# Editing an antibody Fv against a regulator of ribonuclease activity B domain-containing protein

Target, from the Rhizobium/Agrobacterium group: MSLFEENAAILQKMESDGKDLSSPRSVDFCHVFPDKVSADAFARMAEAQGFAVAVDEVERETNPWDVTASKDMTPTCGAITSIEDRLDAVARSYQGRADGWGFFNV

Starting Fv, with VH and VL each numbered sequentially: VH: EVQLVQSGAEVKKPGSSVKVSCKASGGSFSLSAFSWVRQAPGQGLEWMGVIILIYGKLNYAQKFQGRVTITADESTSTAYMELSSLRSEDTAVYYCARNDESSSGQPMFYWGQGTLVTVSS VL: NFMLTQPHSVSESPGKTVTISCTRSSGTTTALRVQWYQQRPGSAPTTVIYEGSKRPSGVPDRFSGSIDSSSNSASLTISGLKTEDEADYYCQSYGGMGLYAVFGGGTKLTVL

The two are predicted to dock like this:
């Protein structure tokens, strides 16, 4: 199943259960990194592109640095998938990777 | 209206396991996150873990890794927490908490009544 | 992980205002979000503030929450104190993109 198809299934379930996805809302895009230097570099890039960012260290054996990039947007499947793919590519250039998305309001 | 009803109090011996249930009604079960939080006598609230059903995510506090298992059964709208290798320090009231609009990171709006688990030899 | 620090106890007279602090030990966020729970003796906790300052339906407006990003802290303010407000209060925040929660140690509020 493609990333687009996975995201579509999640969004369709939310709508069928009554969630209104037609208006803009904060969407959180999550990423994990092996060290603080990599996490901070990614966070600076995401902030420069207009995302609000949060950087946290967590108790995890691998990739203990989380960076959440958040943006107010209408949460369409195409828009979410496009941002998720783009930020994953950037995260990988800093030795990290994407780790999902959601409406976390972090 | 959302309600969470937990299974009854249990008395357990050290080394055994306990499985606490949390029956949810109201709201959409699949859009919820279920957290488990315990409170030892006279102590504060201690987070144990979370299951976030819509995203298929599961996470445990490091302290409980290897001893705790959190599951959910959509057909019965019930969340479960199982804690193994019980010790006297595990004596506590165990709470489930549900976020009805869970995209992960939402507040714990609804709390179950708590389940007292007593571990004694 | 980070820690959330609360005062062990606070007290104040009926009709007055009390503020309970909650300070995050590490990590930096410009959007620190904190939940506040009230727990009366023998009862399950109930949510009085979420997302820093929002009140669930049924919580009186004399409960308010605020965030001070410069000090990485949150505050619960209870004005017009009533004897029924006597309880333990816990702050809670998320980390790891909402996949784990940290509770403060709790504050015992006494209304004298």
């Amino acid at each position: 199943m493609s990333l687009f198809e996975e995201n579509a299934a999640i969004l369709q379930k939310m709508e069928s259960d009554g969630k209104d996805l037609s208006s803009p809302r904060s969407v959180d895009f999550c990423h994990v990194f092996p060290d603080k230097v990599s996490a901070d570099a990614f966070a600076r890039m995401a902030e420069a592109q207009g995302f609000a960012v949060a950087v946290d260290e967590v108790e995890r054996e691998t990739n203990p640095w989380d960076v959440t990039a958040s943006k107010d947007m209408t949460p369409t499947c195409g828009a979410i998938t496009s941002i998720e793919d783009r930020l994953d590519a950037v995260a990988r250039s800093y030795q990290g990777r994407a780790d999902g998305w959601g409406f976390f309001n972090v | 209206e959302v309600q969470l009803v937990q299974s009854g109090a249990e008395v357990k011996k050290p080394g055994s396991s306990v499985k606490v249930s949390c029956k949810a009604s109201g709201g959409s079960f699949s859009l919820s996150a279920f957290s488990w939080v315990r409170q030892a006598p006279g102590q504060g609230l201690e987070w144990m873990g979370v299951i976030i059903l819509i995203y298929g995510k599961l996470n445990y506090a490091q302290k409980f890794q290897g001893r705790v298992t959190i599951t959910a059964d959509e057909s019965t709208s019930t969340a479960y927490m199982e804690l193994s290798s019980l010790r006297s320090e595990d004596t506590a009231v165990y709470y489930c908490a549900r976020n009805d609009e869970s995209s992960s990171g939402q507040p714990m709006f609804y709390w179950g009544q708590g389940t007292l688990v007593t571990v004694s030899s | 992980n980070f820690m959330l620090t609360q005062p062990h106890s606070v007290s104040e007279s009926p009709g007055k205002t009390v503020t309970i602090s909650c300070t995050r030990s590490s990590g930096t966020t410009t959007a620190l979000r904190v939940q506040w729970y009230q727990q009366r003796p023998g009862s399950a906790p109930t949510t009085v503030i979420y997302e820093g300052s929002k009140r669930p339906s049924g919580v009186p407006d004399r409960f308010s929450g605020s965030i001070d990003s410069s000090s990485n802290s949150a505050s619960l303010t209870i004005s017009g104190l009533k004897t029924e407000d006597e309880a333990d209060y816990y702050c809670q925040s998320y980390g790891g993109m909402g996949l784990y929660a940290v509770f403060g140690g709790g504050t015992k509020l006494t209304v004298l």

Every structure and binding outcome described here comes from computation, not from experiment.

## Design 1

Can VL R33→L/M97→I be regarded as beneficial for engaging the target?

Prediction: No, it is detrimental. In the starting design, VL R33 lies against target N105 and V106 and hydrogen-bonds to the V106 backbone, while VL M97 contacts target C30, D66 and D99. The variant cannot be placed reliably on the target. Leucine's side chain cannot make that bond, and branched isoleucine may fit less well than flexible methionine.

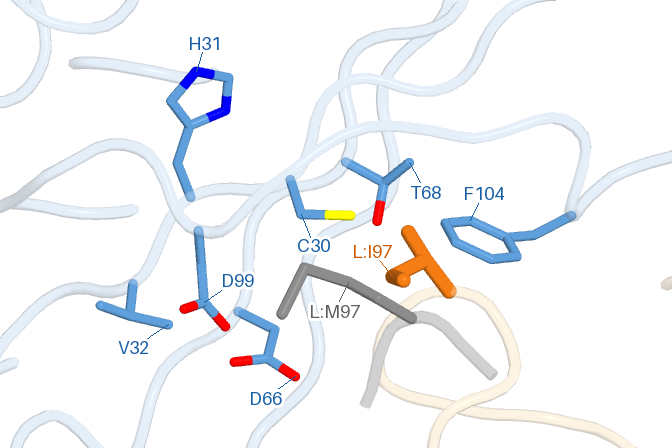
VL M97→I near target C30, D66 and D99, with the old side chain gray, the new one orange and target residues blue. These views use one predicted model apiece and draw its polar contacts as dashes; some don't hold up in repeat predictions, and the text doesn't count them.

## Design 2

What happens to binding in the VH I54→A/VL T29→N variant?

Prediction: It likely goes down. Before the edits, VH I54 in CDR-H2 rests on the target helix at K13 and M14, and VL T29 only grazes target A54. No dependable model of the new complex emerges. Alanine plausibly gives up nonpolar contact with the helix, though either edit could be responsible.

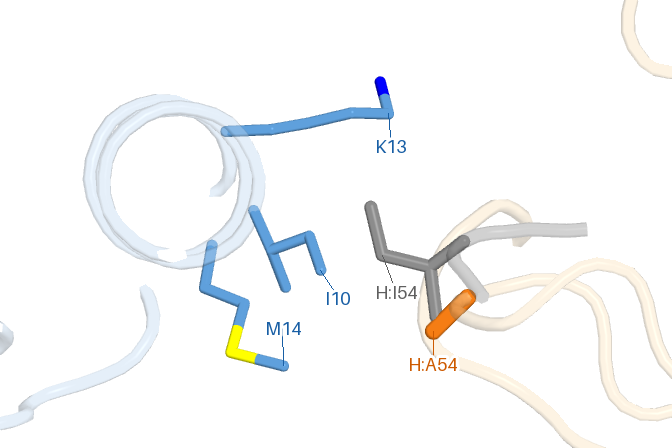
VH I54→A beside target I10, K13 and M14.

## Design 3

Is complex formation favoured or disfavoured by VH I54→Y/VL G96→N?

Prediction: Strongly disfavoured. Tyrosine puts a large ring where VH I54 meets target K13 and M14. Asparagine adds a side chain where VL G96 skims target D56, V58 and D66. Crowding at either site is possible, but the variant's placement is too uncertain to confirm it.

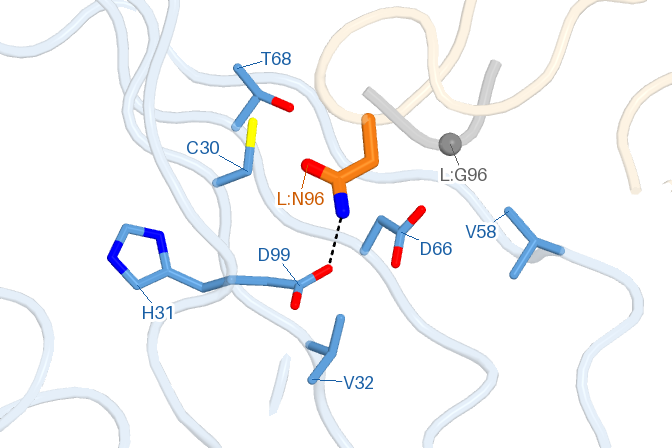
VL G96→N near target C30, V58 and D66.

## Design 4

Does VH K57→V/VL R33→F benefit engagement of the target?

Prediction: No, it is highly detrimental. VH K57 donates a hydrogen bond to the backbone of target D99, and VL R33 does the same at target V106. Neither new side chain can donate one, and both positive charges disappear, which may explain why no convincing binding mode is found.

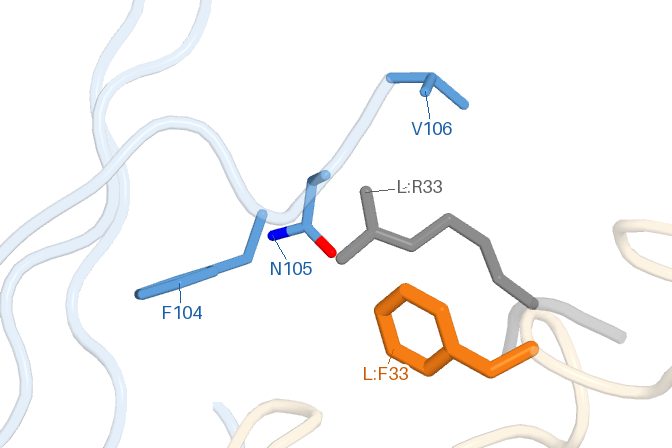
VL R33→F beside target F104, N105 and V106.

## Design 5

How does binding respond to VL R33→S/Y100→A?

Prediction: It likely goes down, leaving the starting Fv as the best design so far. Serine is probably too short to reproduce arginine's contacts with target N105 and V106, and alanine lacks the ring that VL Y100 lays against target V58. Without a reliable model of the variant, both explanations are tentative.

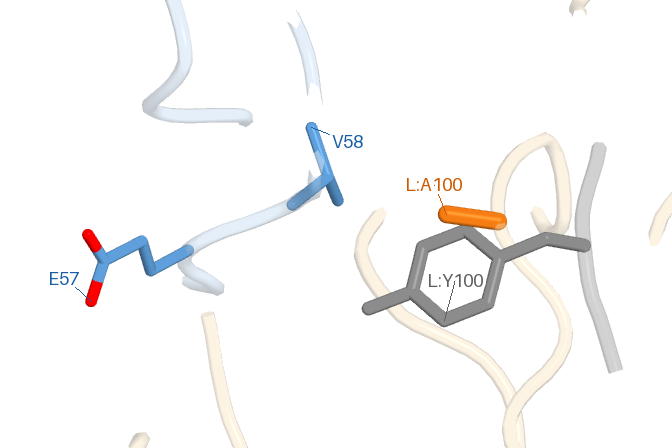
VL Y100→A near target E57 and V58.

## Design 6

Does VH S103→M/VL Y94→F favour or disfavour complex formation?

Prediction: Formation is favoured, and both edits are carried forward. VH S103 in CDR-H3 only brushes target F104, whereas methionine settles against target M14, W101 and G102. VL F94 lightly touches target D56, where tyrosine has no steady contact.

The Fv also shifts. VH S102 gains contact with target F104, VH S30 loses its hydrogen bond to target D17, and VH Y55 loses both its bond to the target F103 backbone and its contact with F104. Burying methionine against a largely nonpolar patch may outweigh these losses, although its effect is not isolated.

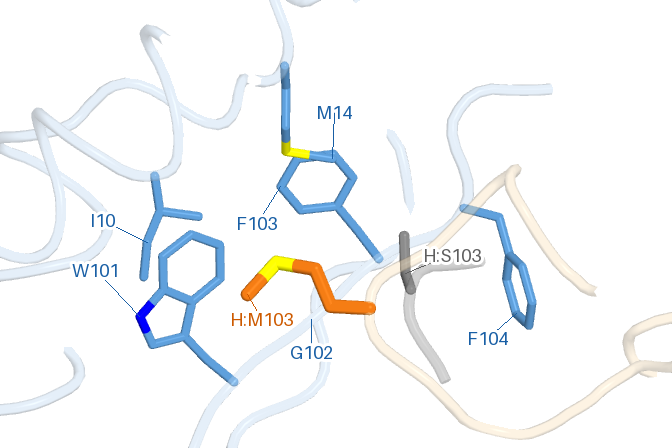
VH S103→M among target M14, W101, G102 and F104.

## Design 7

Can VH D100→S/M103→S be considered helpful for engaging the target?

Prediction: No, it is detrimental relative to the best design so far. VH position 100 loses a faint contact with target K19, and position 103 trades its packing against target M14, W101 and G102 for a light touch on F104. VH Y55 regains its bond to the target F103 backbone, but VH S102 leaves F104. This supports a role for methionine, though the other edit may contribute.

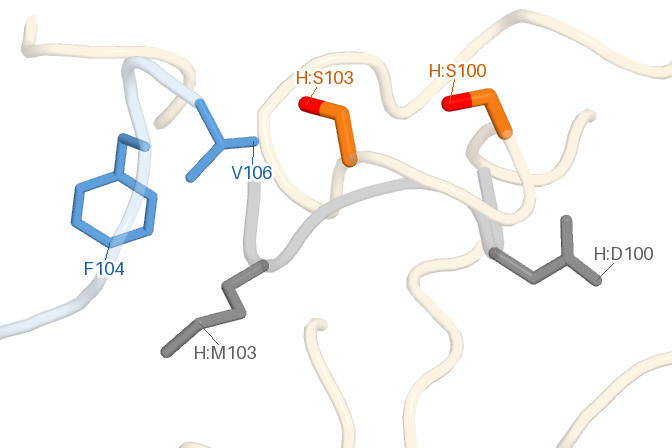
VH D100→S/M103→S near target F104 and V106, with the old binder laid onto the new pose.

## Design 8

What happens to binding with VH S28→F/I54→N?

Prediction: It likely falls sharply. VH S28 hydrogen-bonds to target D17, which phenylalanine's side chain cannot do. VH I54 now only grazes target I10, so its contacts explain little. The variant has no trustworthy docked structure, and the lost hydrogen bond is just one possible cause.

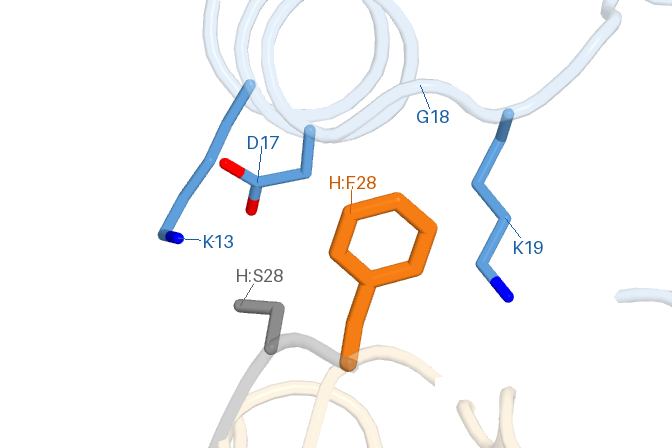
VH S28→F near target K13, D17 and K19.

## Design 9

Is the complex favoured or disfavoured by VH S102→Y/VL Y100→D?

Prediction: Strongly disfavoured. In the best design so far, VH S102 sits against target F104 and VL Y100 against target V58. The new complex cannot be modelled with confidence. Tyrosine may be too bulky at VH 102, while aspartate removes a ring and brings negative charge toward target D56, E57 and D66.

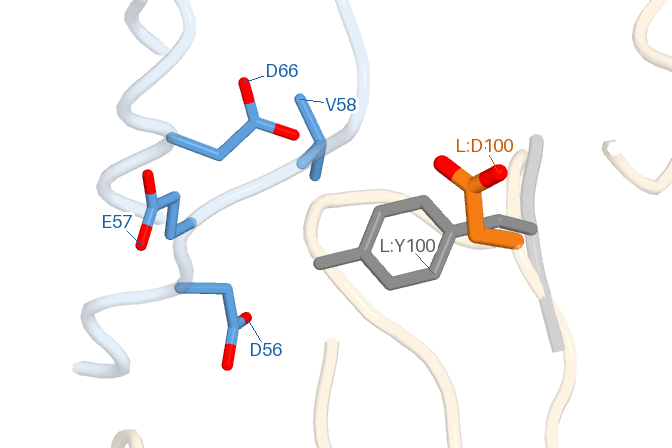
VL Y100→D near target D56, E57, V58 and D66, with the variant laid onto the earlier design's pose.

## Design 10

Is VH D100→E/VL M97→G beneficial for target engagement?

Prediction: No, it is detrimental. Either acid at VH 100 just reaches target K19. VL M97 nestles against target C30 and W101, whereas glycine only skims C30, D66 and T68. VH K57 gains a bond to the target D99 backbone, and VH S102 loses contact with target F104. The missing methionine packing seems the likelier cause.

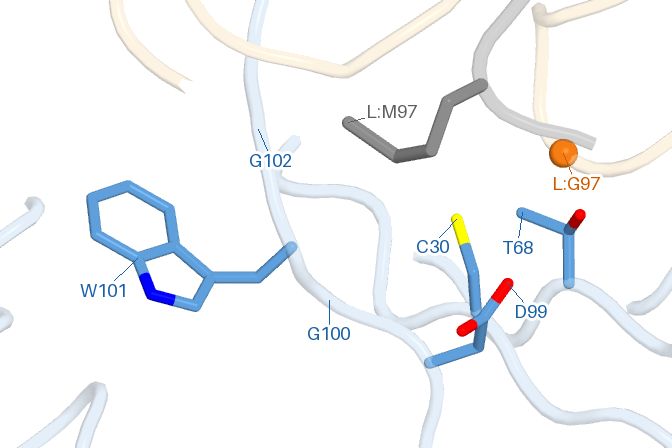
VL M97→G near target C30, T68 and W101.

## Design 11

What becomes of binding in the VH E101→T/VL Y50→M variant?

Prediction: It likely drops steeply. VH E101 hydrogen-bonds through its backbone to target N105, and both it and framework residue VL Y50 lean on target V106. The variant's position is unresolved. Branched threonine might distort the loop backbone, and methionine might replace the flat ring poorly.

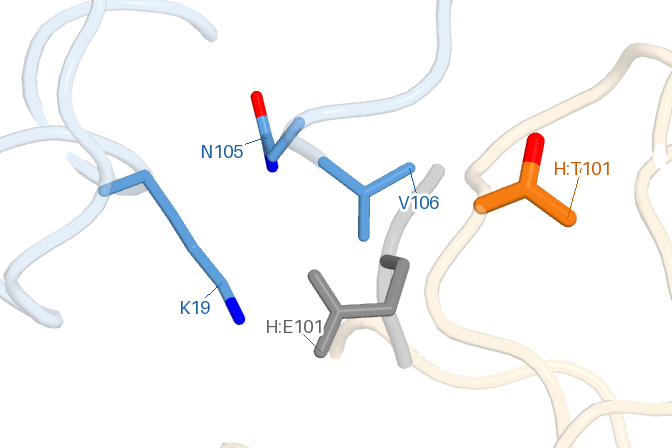
VH E101→T near target K19, N105 and V106, with the variant laid onto the earlier design's pose.

## Design 12

Is complex formation favoured or disfavoured by VH S30→W/L31→R?

Prediction: Strongly disfavoured. In CDR-H1, VH L31 fits against target K13, M14 and D17, while VH S30 lightly touches K13. No reliable arrangement is found after the edits. Extra bulk against this helix, or a positive charge near target K13, could be the obstacle.

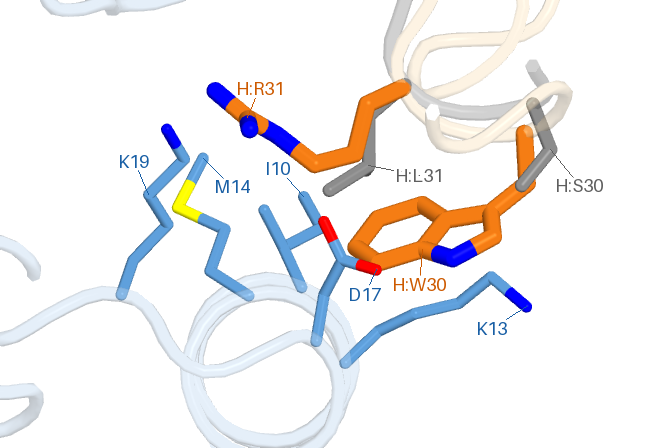
VH S30→W/L31→R beside target K13, M14 and D17.

## Design 13

Can VL T28→R/T29→S be regarded as an aid to engagement?

Prediction: No, it is detrimental. Arginine keeps the backbone-to-backbone hydrogen bond with target V55 but loses threonine's packing there. Serine preserves the contact with target A54. Elsewhere, VH S30 gains a bond to target D17 and VH S102 loses target F104. Compact threonine may suit this target strand better.

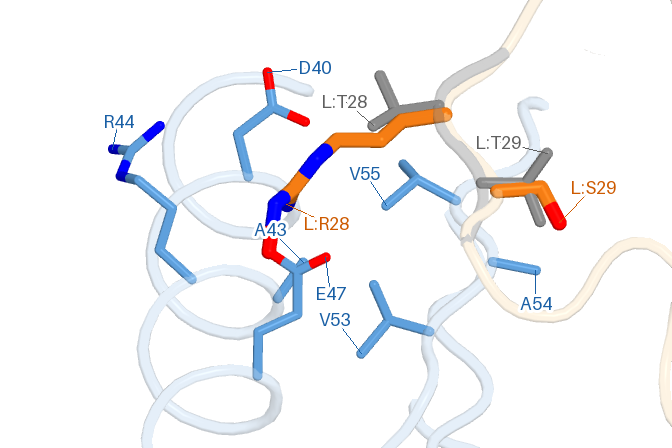
VL T28→R/T29→S near target V53, A54 and V55.

## Design 14

What happens to binding in the VL Y50→W/E51→L variant?

Prediction: It likely goes up, and both edits are kept. VL position 50 still contacts target V106, and position 51 still contacts target F104. VH K57 also gains a bond to the target D99 backbone. A broader ring and a leucine in place of a charged glutamate probably match these hydrophobic partners better, though their contributions cannot be separated.

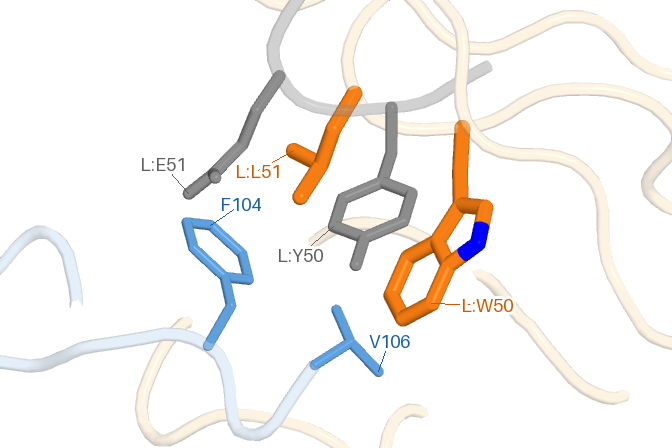
VL Y50→W/E51→L beside target F104 and V106.

## Design 15

Does VH K57→R/VL G95→A favour or disfavour the complex?

Prediction: The complex is favoured, and both edits are retained. Arginine preserves lysine's salt bridge to target D99 and its hydrogen bond to that residue's backbone. Alanine turns a glancing contact with target D56 into packing, and VL Y100 gains contact with target E59. The benefit could come from this closer fit, from arginine's geometry, or from both.

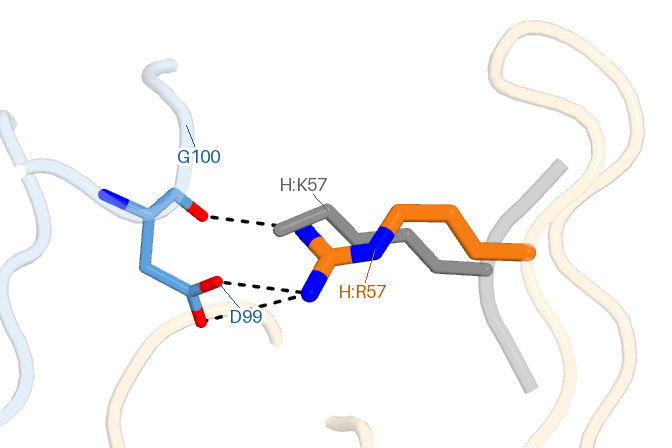
VH K57→R beside target D99 and G100.

## The resulting Fv

Design 15 is the best overall, combining VH K57→R/S103→M with VL Y50→W/E51→L/Y94→F/G95→A. It is predicted to engage the target far better than the starting Fv, and its interface is modelled with moderate confidence.

Final sequence: VH: EVQLVQSGAEVKKPGSSVKVSCKASGGSFSLSAFSWVRQAPGQGLEWMGVIILIYGRLNYAQKFQGRVTITADESTSTAYMELSSLRSEDTAVYYCARNDESMSGQPMFYWGQGTLVTVSS VL: NFMLTQPHSVSESPGKTVTISCTRSSGTTTALRVQWYQQRPGSAPTTVIWLGSKRPSGVPDRFSGSIDSSSNSASLTISGLKTEDEADYYCQSFAGMGLYAVFGGGTKLTVL

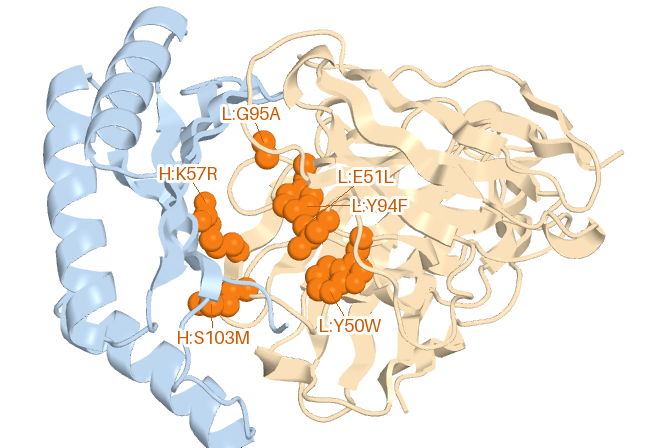
The whole final complex, with the target pale blue, the binder pale orange and side chains that differ from the start shown as orange spheres.

## What this target wants from a binder

The predictions favour nonpolar side chains on the target's hydrophobic patches. Methionines at VH 103 and VL 97 both reach target W101, along with M14 and C30 respectively. VL W50, L51 and F94 gather around target F104, with W50 also covering V106. VH L31, I54 and Y55 line the target helix, and the VL Y100 ring lies against target V58 and E59.

They also favour positive charges opposite the target's acids: VH R57 at D99, VL R24 at D56 and VL R33 at D28. Backbone hydrogen bonds join VH E101 to target N105 and VL T28 to target V55. Small residues appear to suit VH 102 and VL 95.

Designs fare worse in the predictions when they shorten either methionine, remove the VL Y100 ring, replace VL R33 or VH I54, or add bulk to CDR-H1 beside the helix. Because the edits all come in pairs, these preferences at single positions remain inferences.